Side-chain changes in a minibinder against deoxyribose-phosphate aldolase

A tyrosine set among the strands of the target, with a lysine and an arginine close by, marks this site on deoxyribose-phosphate aldolase from Bacteroidota. The site also takes in histidine-bearing loops and the first residues of the chain. The binder was a helical protein of 93 residues. All structures and outcomes described here were predicted computationally, and none was measured by experiment.

Target sequence: MLLHPYIDHTCLSPTAPTSAIKQLCEEAQTYHLHAVCVHGCYVALARNFLHESSVAIAAVVGFPLGAMTQEMKVAEAKDCIVHGCTEIDMVINLGFVKSGLIDLVVKEVAEVKAAIKSNTLKVILETGHLNPKELEILCQKLPETGADYLKTSTGFGPRGAALEDIKTMKAIVGSNMKIKASGGIKDYHSALEFIQAGASRIGTSSGVAIVTHKPQL

Starting binder: GDDDEDALTEEERDAKALELFQLARSLGVFQGIKASDFLSYFNLIAADPDIDAEQAFEIAAEYFLGDHAKAKFASDDDYEAFRDAFLELWRRR

Computed backbone of the complex, before any changes:
Amino acid sequence: MLLHPYIDHTCLSPTAPTSAIKQLCEEAQTYHLHAVCVHGCYVALARNFLHESSVAIAAVVGFPLGAMTQEMKVAEAKDCIVHGCTEIDMVINLGFVKSGLIDLVVKEVAEVKAAIKSNTLKVILETGHLNPKELEILCQKLPETGADYLKTSTGFGPRGAALEDIKTMKAIVGSNMKIKASGGIKDYHSALEFIQAGASRIGTSSGVAIVTHKPQL
Amino acid sequence: GDDDEDALTEEERDAKALELFQLARSLGVFQGIKASDFLSYFNLIAADPDIDAEQAFEIAAEYFLGDHAKAKFASDDDYEAFRDAFLELWRRR
């Protein structure tokens, strides 16, 4: 199975130089990956490297801690769109989740979605910090916001993607939202398992290795 | 043999894919997209035996137009015209 359409080719190291973004964009173009995923400061640079390409640009917002005000996440998302991305990967306010303030979390997501209009919103839950009840409640309420994807992990949390989380998310949201699996996905077999479990997008820094996989018997 | 009688040659497929790209442009979409990118992508997904026609259309539409591809067309009729042309080409790939 070709995995090219599923890959958000990711570079989010806090020390990533501009040459890493250039290489990221070149690889995404060469292999027809769906998108690159970058920090907001690199959106304009990535757009320049991808200017004649159909590869999308996803930018992270409130990343990785989710601990910003709603107003600043809205402003950050709008700024990333202005600089040329079409997809936003935002982190929820995890402290509000732990405080039982789920309505504030949902409101924040809805406000970010409204601000970016027809652009794609992916909502990073950081599932490694959630207990099963918290994950269930978020999956039940977030479809109301109009957001397009639930996304598992930042890659900077206590763990990456887990198959059980994808299955739980898919069972609850059904066709109302898509799912992005991210964090620790480094090879073809792992990426395929997440897709078979219900993920429609894979966030990975190993996009080239995944799509150039040769069958081994 | 009968195994490739209805299939397009590689050259015929590229020509038809270019016509499909030009149809999309005439419908007001793909304005920032290179024809070579469309042809390369179509041929990439066409090589996967596990992708059916409906999946292929969804993958291509999402790649070039994003998650709200239907809304990018001026009308539902325009969207269906592009979709039908894509599915016909896919059937013959």

Each step altered the working design, meaning the best one so far, and was compared with it.

Step 1. The first changes were Asp48→Gln/Glu62→Lys/Asp67→Glu. The binder's Asp48 had hydrogen-bonded to the backbone of target Leu2. Glu62 and Asp67 had both hydrogen-bonded to target Tyr149 and formed salt bridges with Lys178, and Glu62 also paired with Arg201. The variant scored below the starting design and was dropped. It could not be placed reliably on the target. A lysine facing basic residues may have been repelled, though any of the three changes could have been responsible.

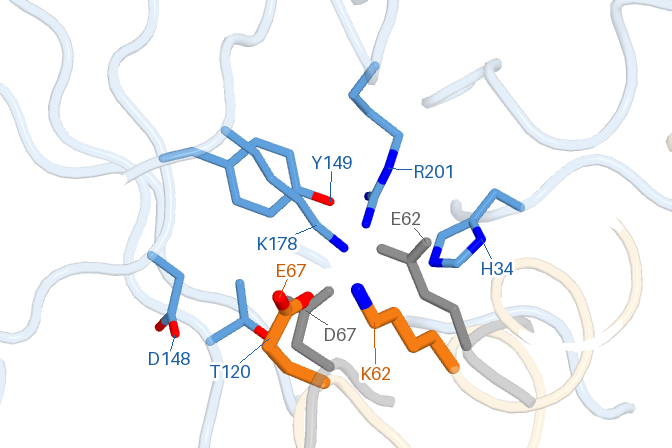
Asp67→Glu and Glu62→Lys, laid onto the earlier design's pose near target Tyr149, Lys178 and Arg201, with old side chains gray, new ones orange and target residues blue. Throughout, dashed lines are the polar contacts of just the one model drawn; some don't hold up in repeat predictions, and the text doesn't count them.

Step 2. Asp67→His replaced only the loop aspartate that had bonded to target Thr120, Tyr149 and Lys178. This was predicted to diminish binding, and the aspartate stayed. The model settled on no dependable arrangement. Histidine lacks the negative charge, and its ring may also have been too bulky for this polar spot.

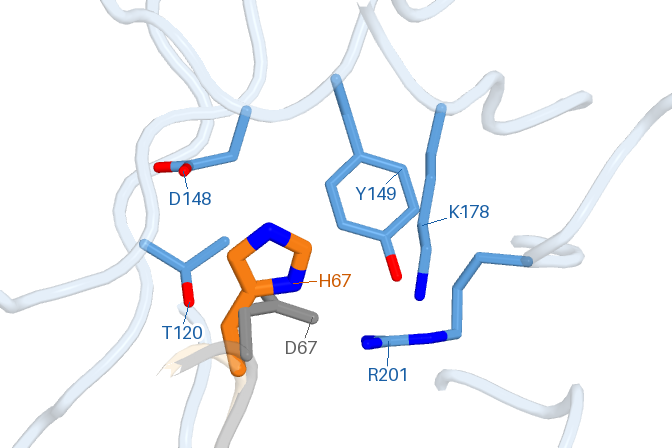
Asp67→His beside target Thr120, Tyr149 and Lys178.

Step 3. In the binder's third helix, Ile59→Phe changed a residue that had rested against target Pro5. The variant was predicted to bind far better and became the working design. Phe59 kept the contact with Pro5 and reached target Tyr6 as well. Aromatic rings pack well against both proline and tyrosine, so the larger side chain probably covered surface that isoleucine had left open.

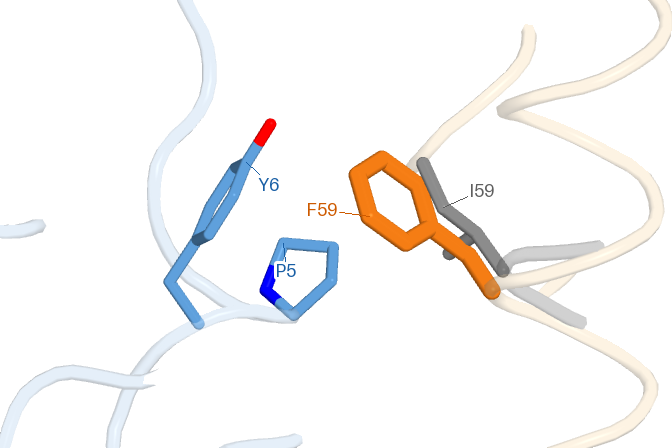
Ile59→Phe beside target Pro5 and Tyr6.

Step 4. His68→Asp altered a binder loop residue that had hydrogen-bonded to target Asp148. It was predicted to be very harmful and was discarded. No trustworthy complex emerged. The change probably replaced a hydrogen bond with repulsion between carboxylates, while adding another acid right after the binder's Asp67.

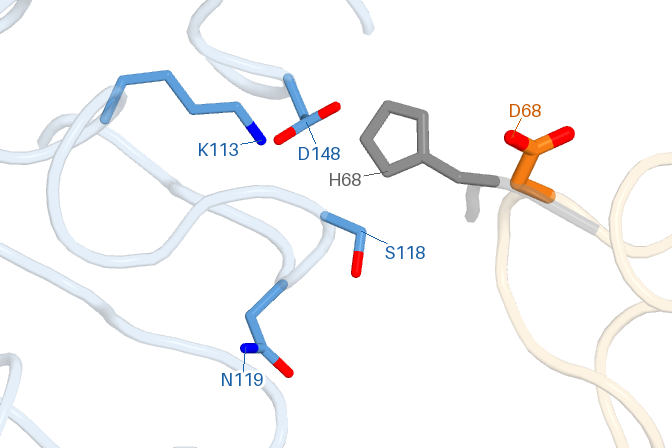
His68→Asp near target Lys113, Ser118 and Asp148.

Step 5. Next came Leu44→Trp/Gln55→Arg/Asp67→Tyr. Leu44, in the binder's second helix, had nestled against target Leu2, His4 and His32, while Gln55 only grazed Tyr6. Asp67 had its hydrogen bonds to target Thr120 and Tyr149 and salt bridges to Lys178 and Arg201, though it lay near the like-charged Glu87. The combination scored far below the working design and was set aside. Its position on the target was uncertain. Large aromatic groups may have crowded either closely fitted spot, but the effects could not be separated.

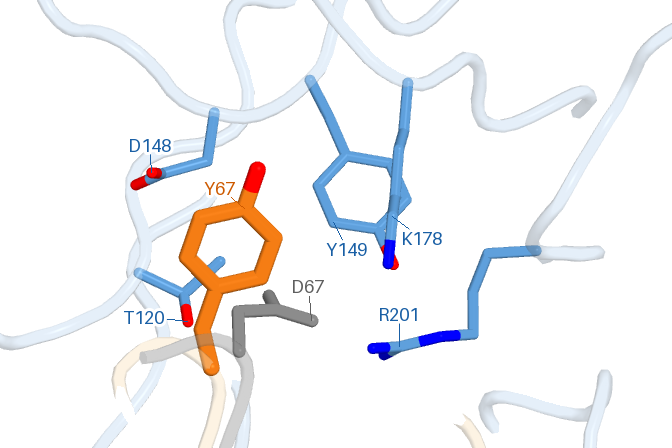
Asp67→Tyr near target Thr120, Tyr149, Lys178 and Arg201.

Step 6. Ala47→Glu/Asp50→Glu/Gln55→Leu involved the binder's periphery: Ala47 and Asp50 had no lasting contact with the target, and Gln55 just brushed its Tyr6. Together the changes were predicted to boost binding, and all three were carried forward. Glu50 now lay against target Met1, while Glu47 stayed clear and Leu55 touched Tyr6 only lightly. The extra reach of glutamate was one plausible reason, and leucine's greater tendency to form helix was another. Neither was tested alone.

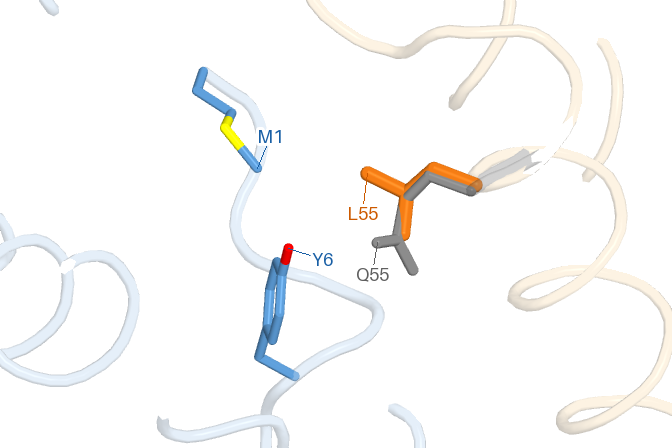
Gln55→Leu, with target Met1 and Tyr6.

Step 7. With Leu44→Asn, the binder residue lying against target Leu2, His4 and His32 became polar at roughly the same size. The variant was predicted to bind much worse, so leucine was retained. There was no reliable docked structure to inspect. Leucine's nonpolar surface probably suited the target's leucine and histidine rings, whereas a buried amide would have had to give up water without finding good partners.

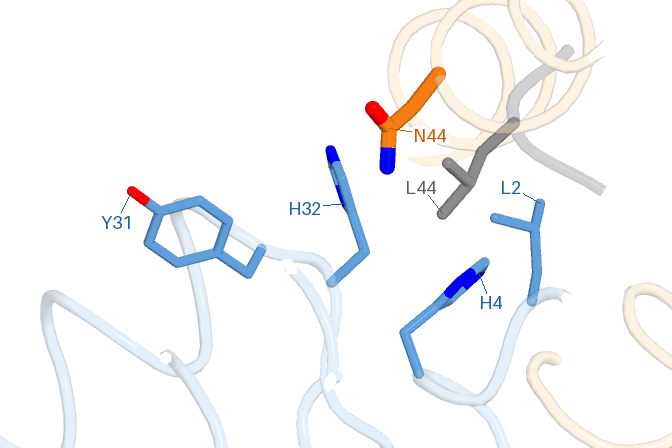
Leu44→Asn among target Leu2, His4, Tyr31 and His32.

Step 8. Ile51→Phe enlarged a binder loop residue that had leaned on target Leu2. It scored below the working design and was not kept. Phe51 touched both Leu2 and Pro5, so the contacts did not explain the loss. The ring may have strained the loop or crowded its neighbours.

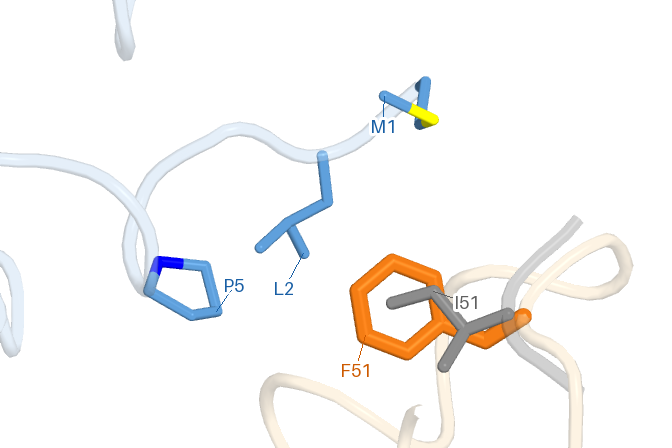
Ile51→Phe near target Met1, Leu2 and Pro5.

Step 9. Phe59→Ala removed the binder ring that had covered target Pro5 and Tyr6. The change was predicted to diminish binding sharply, and phenylalanine remained. The model could no longer place the binder with confidence. Alanine, isoleucine and phenylalanine ranked in order of increasing size here, which suggested that this patch needed broad nonpolar cover.

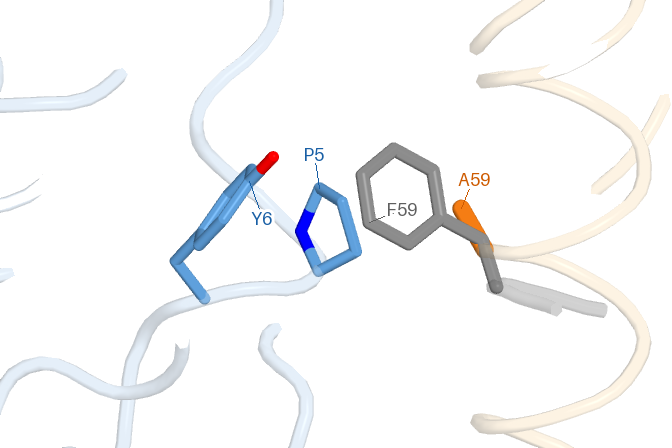
Phe59→Ala opposite target Pro5 and Tyr6.

Step 10. The pair Leu44→Pro/Glu50→Lys changed the binder's contact with target Leu2, His4 and His32, along with its contact with Met1. This variant scored far below the working design and was abandoned. No convincing binding arrangement was found. Proline lacks a backbone hydrogen-bond donor and could have distorted the second helix as well as removing leucine's packing. The effect of the charge reversal at position 50 remained unknown.

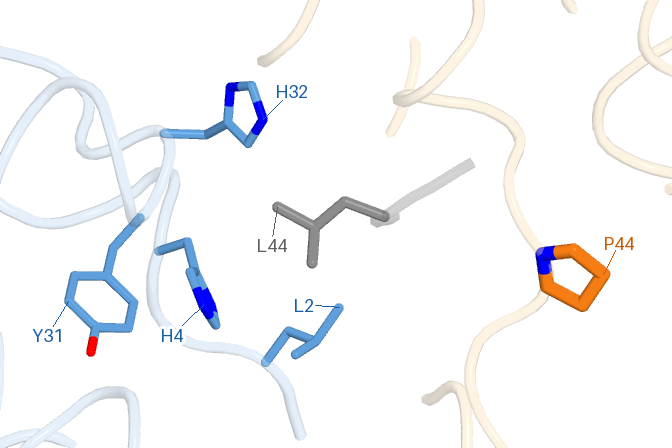
Leu44→Pro, laid onto the earlier design's pose near target Leu2, His4, Tyr31 and His32.

Step 11. Ile33→Ser/Asp67→Thr changed two binder loop residues. Ile33 had skimmed target Ser54. Asp67, in this working design, hydrogen-bonded to target Thr120 and Tyr149 and sat near Glu87, but showed no salt bridge. The pair was predicted to be harmless, with no clear gain, and was not adopted. Ser33 still only skimmed Ser54, while Thr67 kept the bond to Thr120 and packed against Asp148 in place of Tyr149. Elsewhere, binder Asp37 gained hydrogen bonds to target Ser54, and binder Ser40 met target His32. These gains, and relief of the repulsion from Glu87, may have offset what was lost. Since threonine was tolerated here and histidine had not been, a compact polar group may have mattered more than charge.

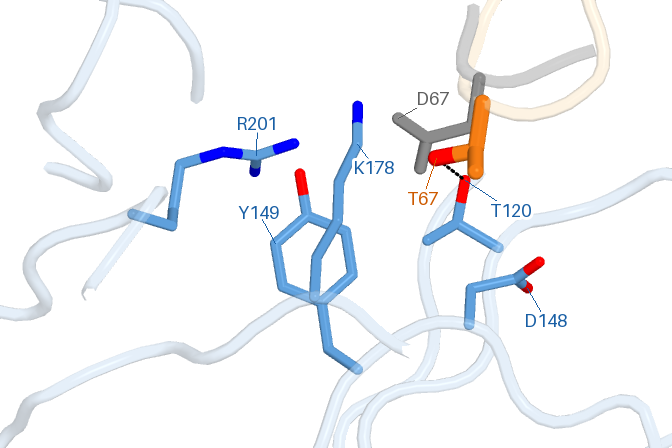
Asp67→Thr near target Thr120, Asp148 and Tyr149.

Step 12. In Leu44→Arg/Glu62→Lys/Asp67→Asn, the binder exchanged the leucine against target Leu2, His4 and His32, the glutamate paired with Lys178, and the aspartate bonded to Thr120 and Tyr149. The set was predicted to be severely harmful and was rejected. The complex was too uncertain to read contacts from. A charge on the leucine's packing surface, or a lysine facing target Lys178, could each have accounted for the loss, so little was learned about asparagine.

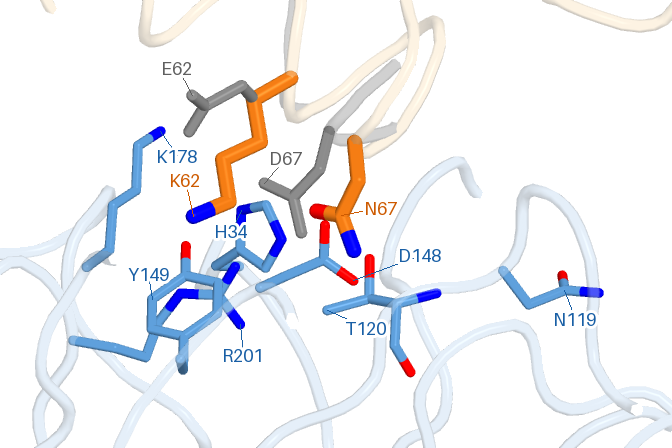
Asp67→Asn and Glu62→Lys, laid onto the earlier design's pose near target His34, Thr120, Tyr149, Lys178 and Arg201.

Step 13. Glu62→Ser/Ala71→Asp replaced the binder glutamate that had formed a salt bridge with target Lys178, together with a loop alanine that had no regular target contact. The variant was predicted to bind better and took over as the working design. Ser62 only brushed target His34, and Asp71 stayed off the interface. The salt bridge therefore appeared dispensable. In the resulting model, binder Asp67 paired with both Lys178 and Arg201, so removing a competing acid may have helped, although an indirect effect of Asp71 was also possible.

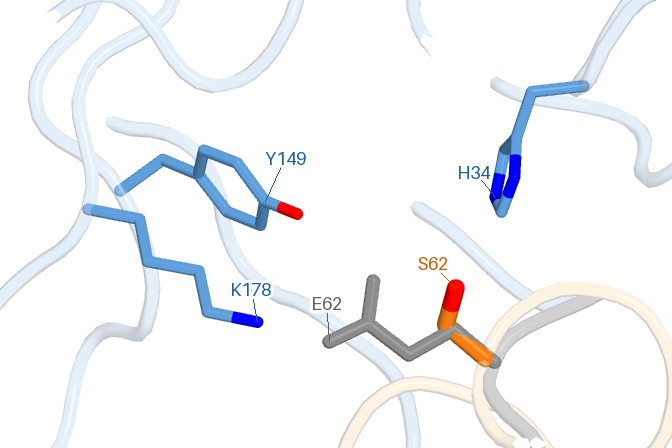
Glu62→Ser near target His34, Tyr149 and Lys178.

Step 14. Glu10→Asp/Leu23→Phe/Trp90→Phe fell in the binder's first and fourth helices, at positions without any persistent target contact. The variant scored about level with the working design, which was left as it was. The new side chains also stayed away from the target, although binder Ile51 picked up contact with target Leu2. Conservative changes outside the interface presumably had little to act on.

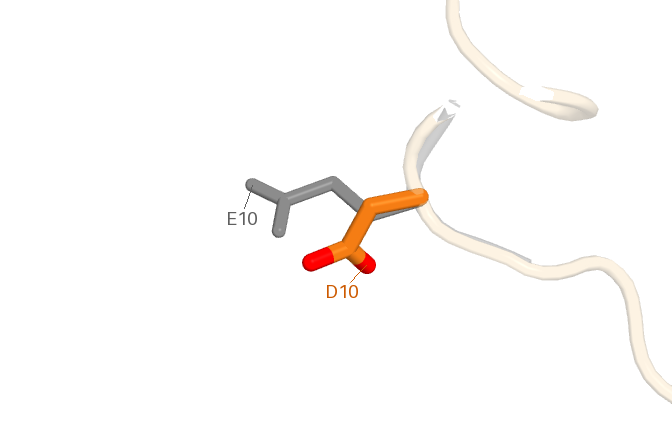
Glu10→Asp, with no target residue near enough to be drawn.

Step 15. Leu23→Phe/Ile45→Val/Glu50→Asp combined a binder position away from the target, one that lightly touched target Leu2 and Pro5, and the glutamate resting on Met1. The changes were predicted to diminish binding and were not taken up. Val45 and Ile51 packed against Leu2, but the shorter Asp50 no longer held contact with Met1. That loss fitted the reading of step 6, though the other two changes could also have contributed.

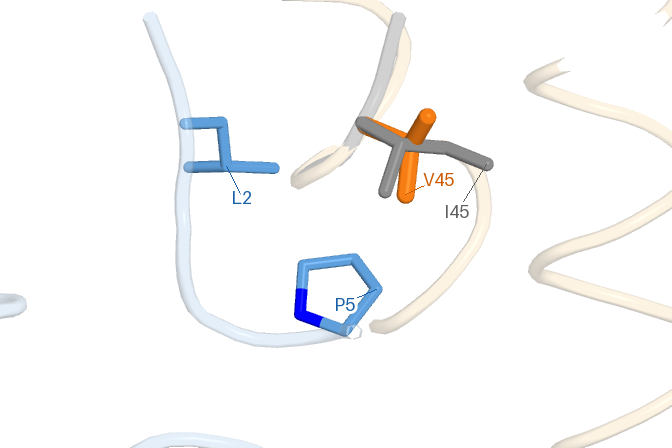
Ile45→Val near target Leu2 and Pro5.

The best design was the one from step 13, carrying Ala47→Glu/Asp50→Glu/Gln55→Leu/Ile59→Phe/Glu62→Ser/Ala71→Asp. It scored far above the starting design, and its interface was modelled with confidence.

Final binder: GDDDEDALTEEERDAKALELFQLARSLGVFQGIKASDFLSYFNLIAEDPEIDAELAFEFAASYFLGDHAKDKFASDDDYEAFRDAFLELWRRR

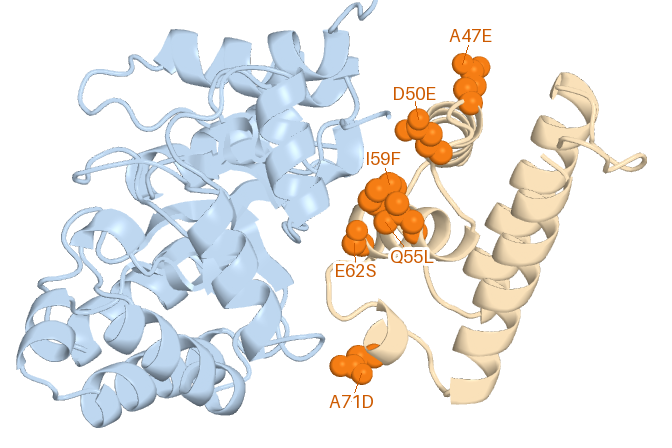
The whole final complex, with the target pale blue, the binder pale orange and the side chains that differ from the start as orange spheres.

The predictions favored close nonpolar packing against the start of the target chain. The clearest preferences were for phenylalanine at binder position 59, over target Pro5 and Tyr6, and leucine at 44, against Leu2, His4 and His32. Alanine at 59 and asparagine at 44 were each very costly alone, and every combination that replaced Leu44 also fared badly. Extra bulk was not always welcome, since isoleucine was preferred to phenylalanine at 51. Glutamate at 50, reaching target Met1, had support only from combined changes.

Around target Tyr149, the predictions favored a compact polar residue at binder position 67, aspartate or possibly threonine, bonded to Thr120. They also favored histidine at 68 facing target Asp148, where an acid should be avoided. Position 62 did not need a salt bridge: serine served in the best design, while lysine appeared only in lower-scoring combinations.

The rest of the modelled interface was not tested by isolated changes. Binder Lys34 paired with target Glu52, Tyr41 lay on His32, Asp48 bonded to the Leu2 backbone, Tyr63 covered His34, Ser54 and Val55, and Phe64 rested on Ser54.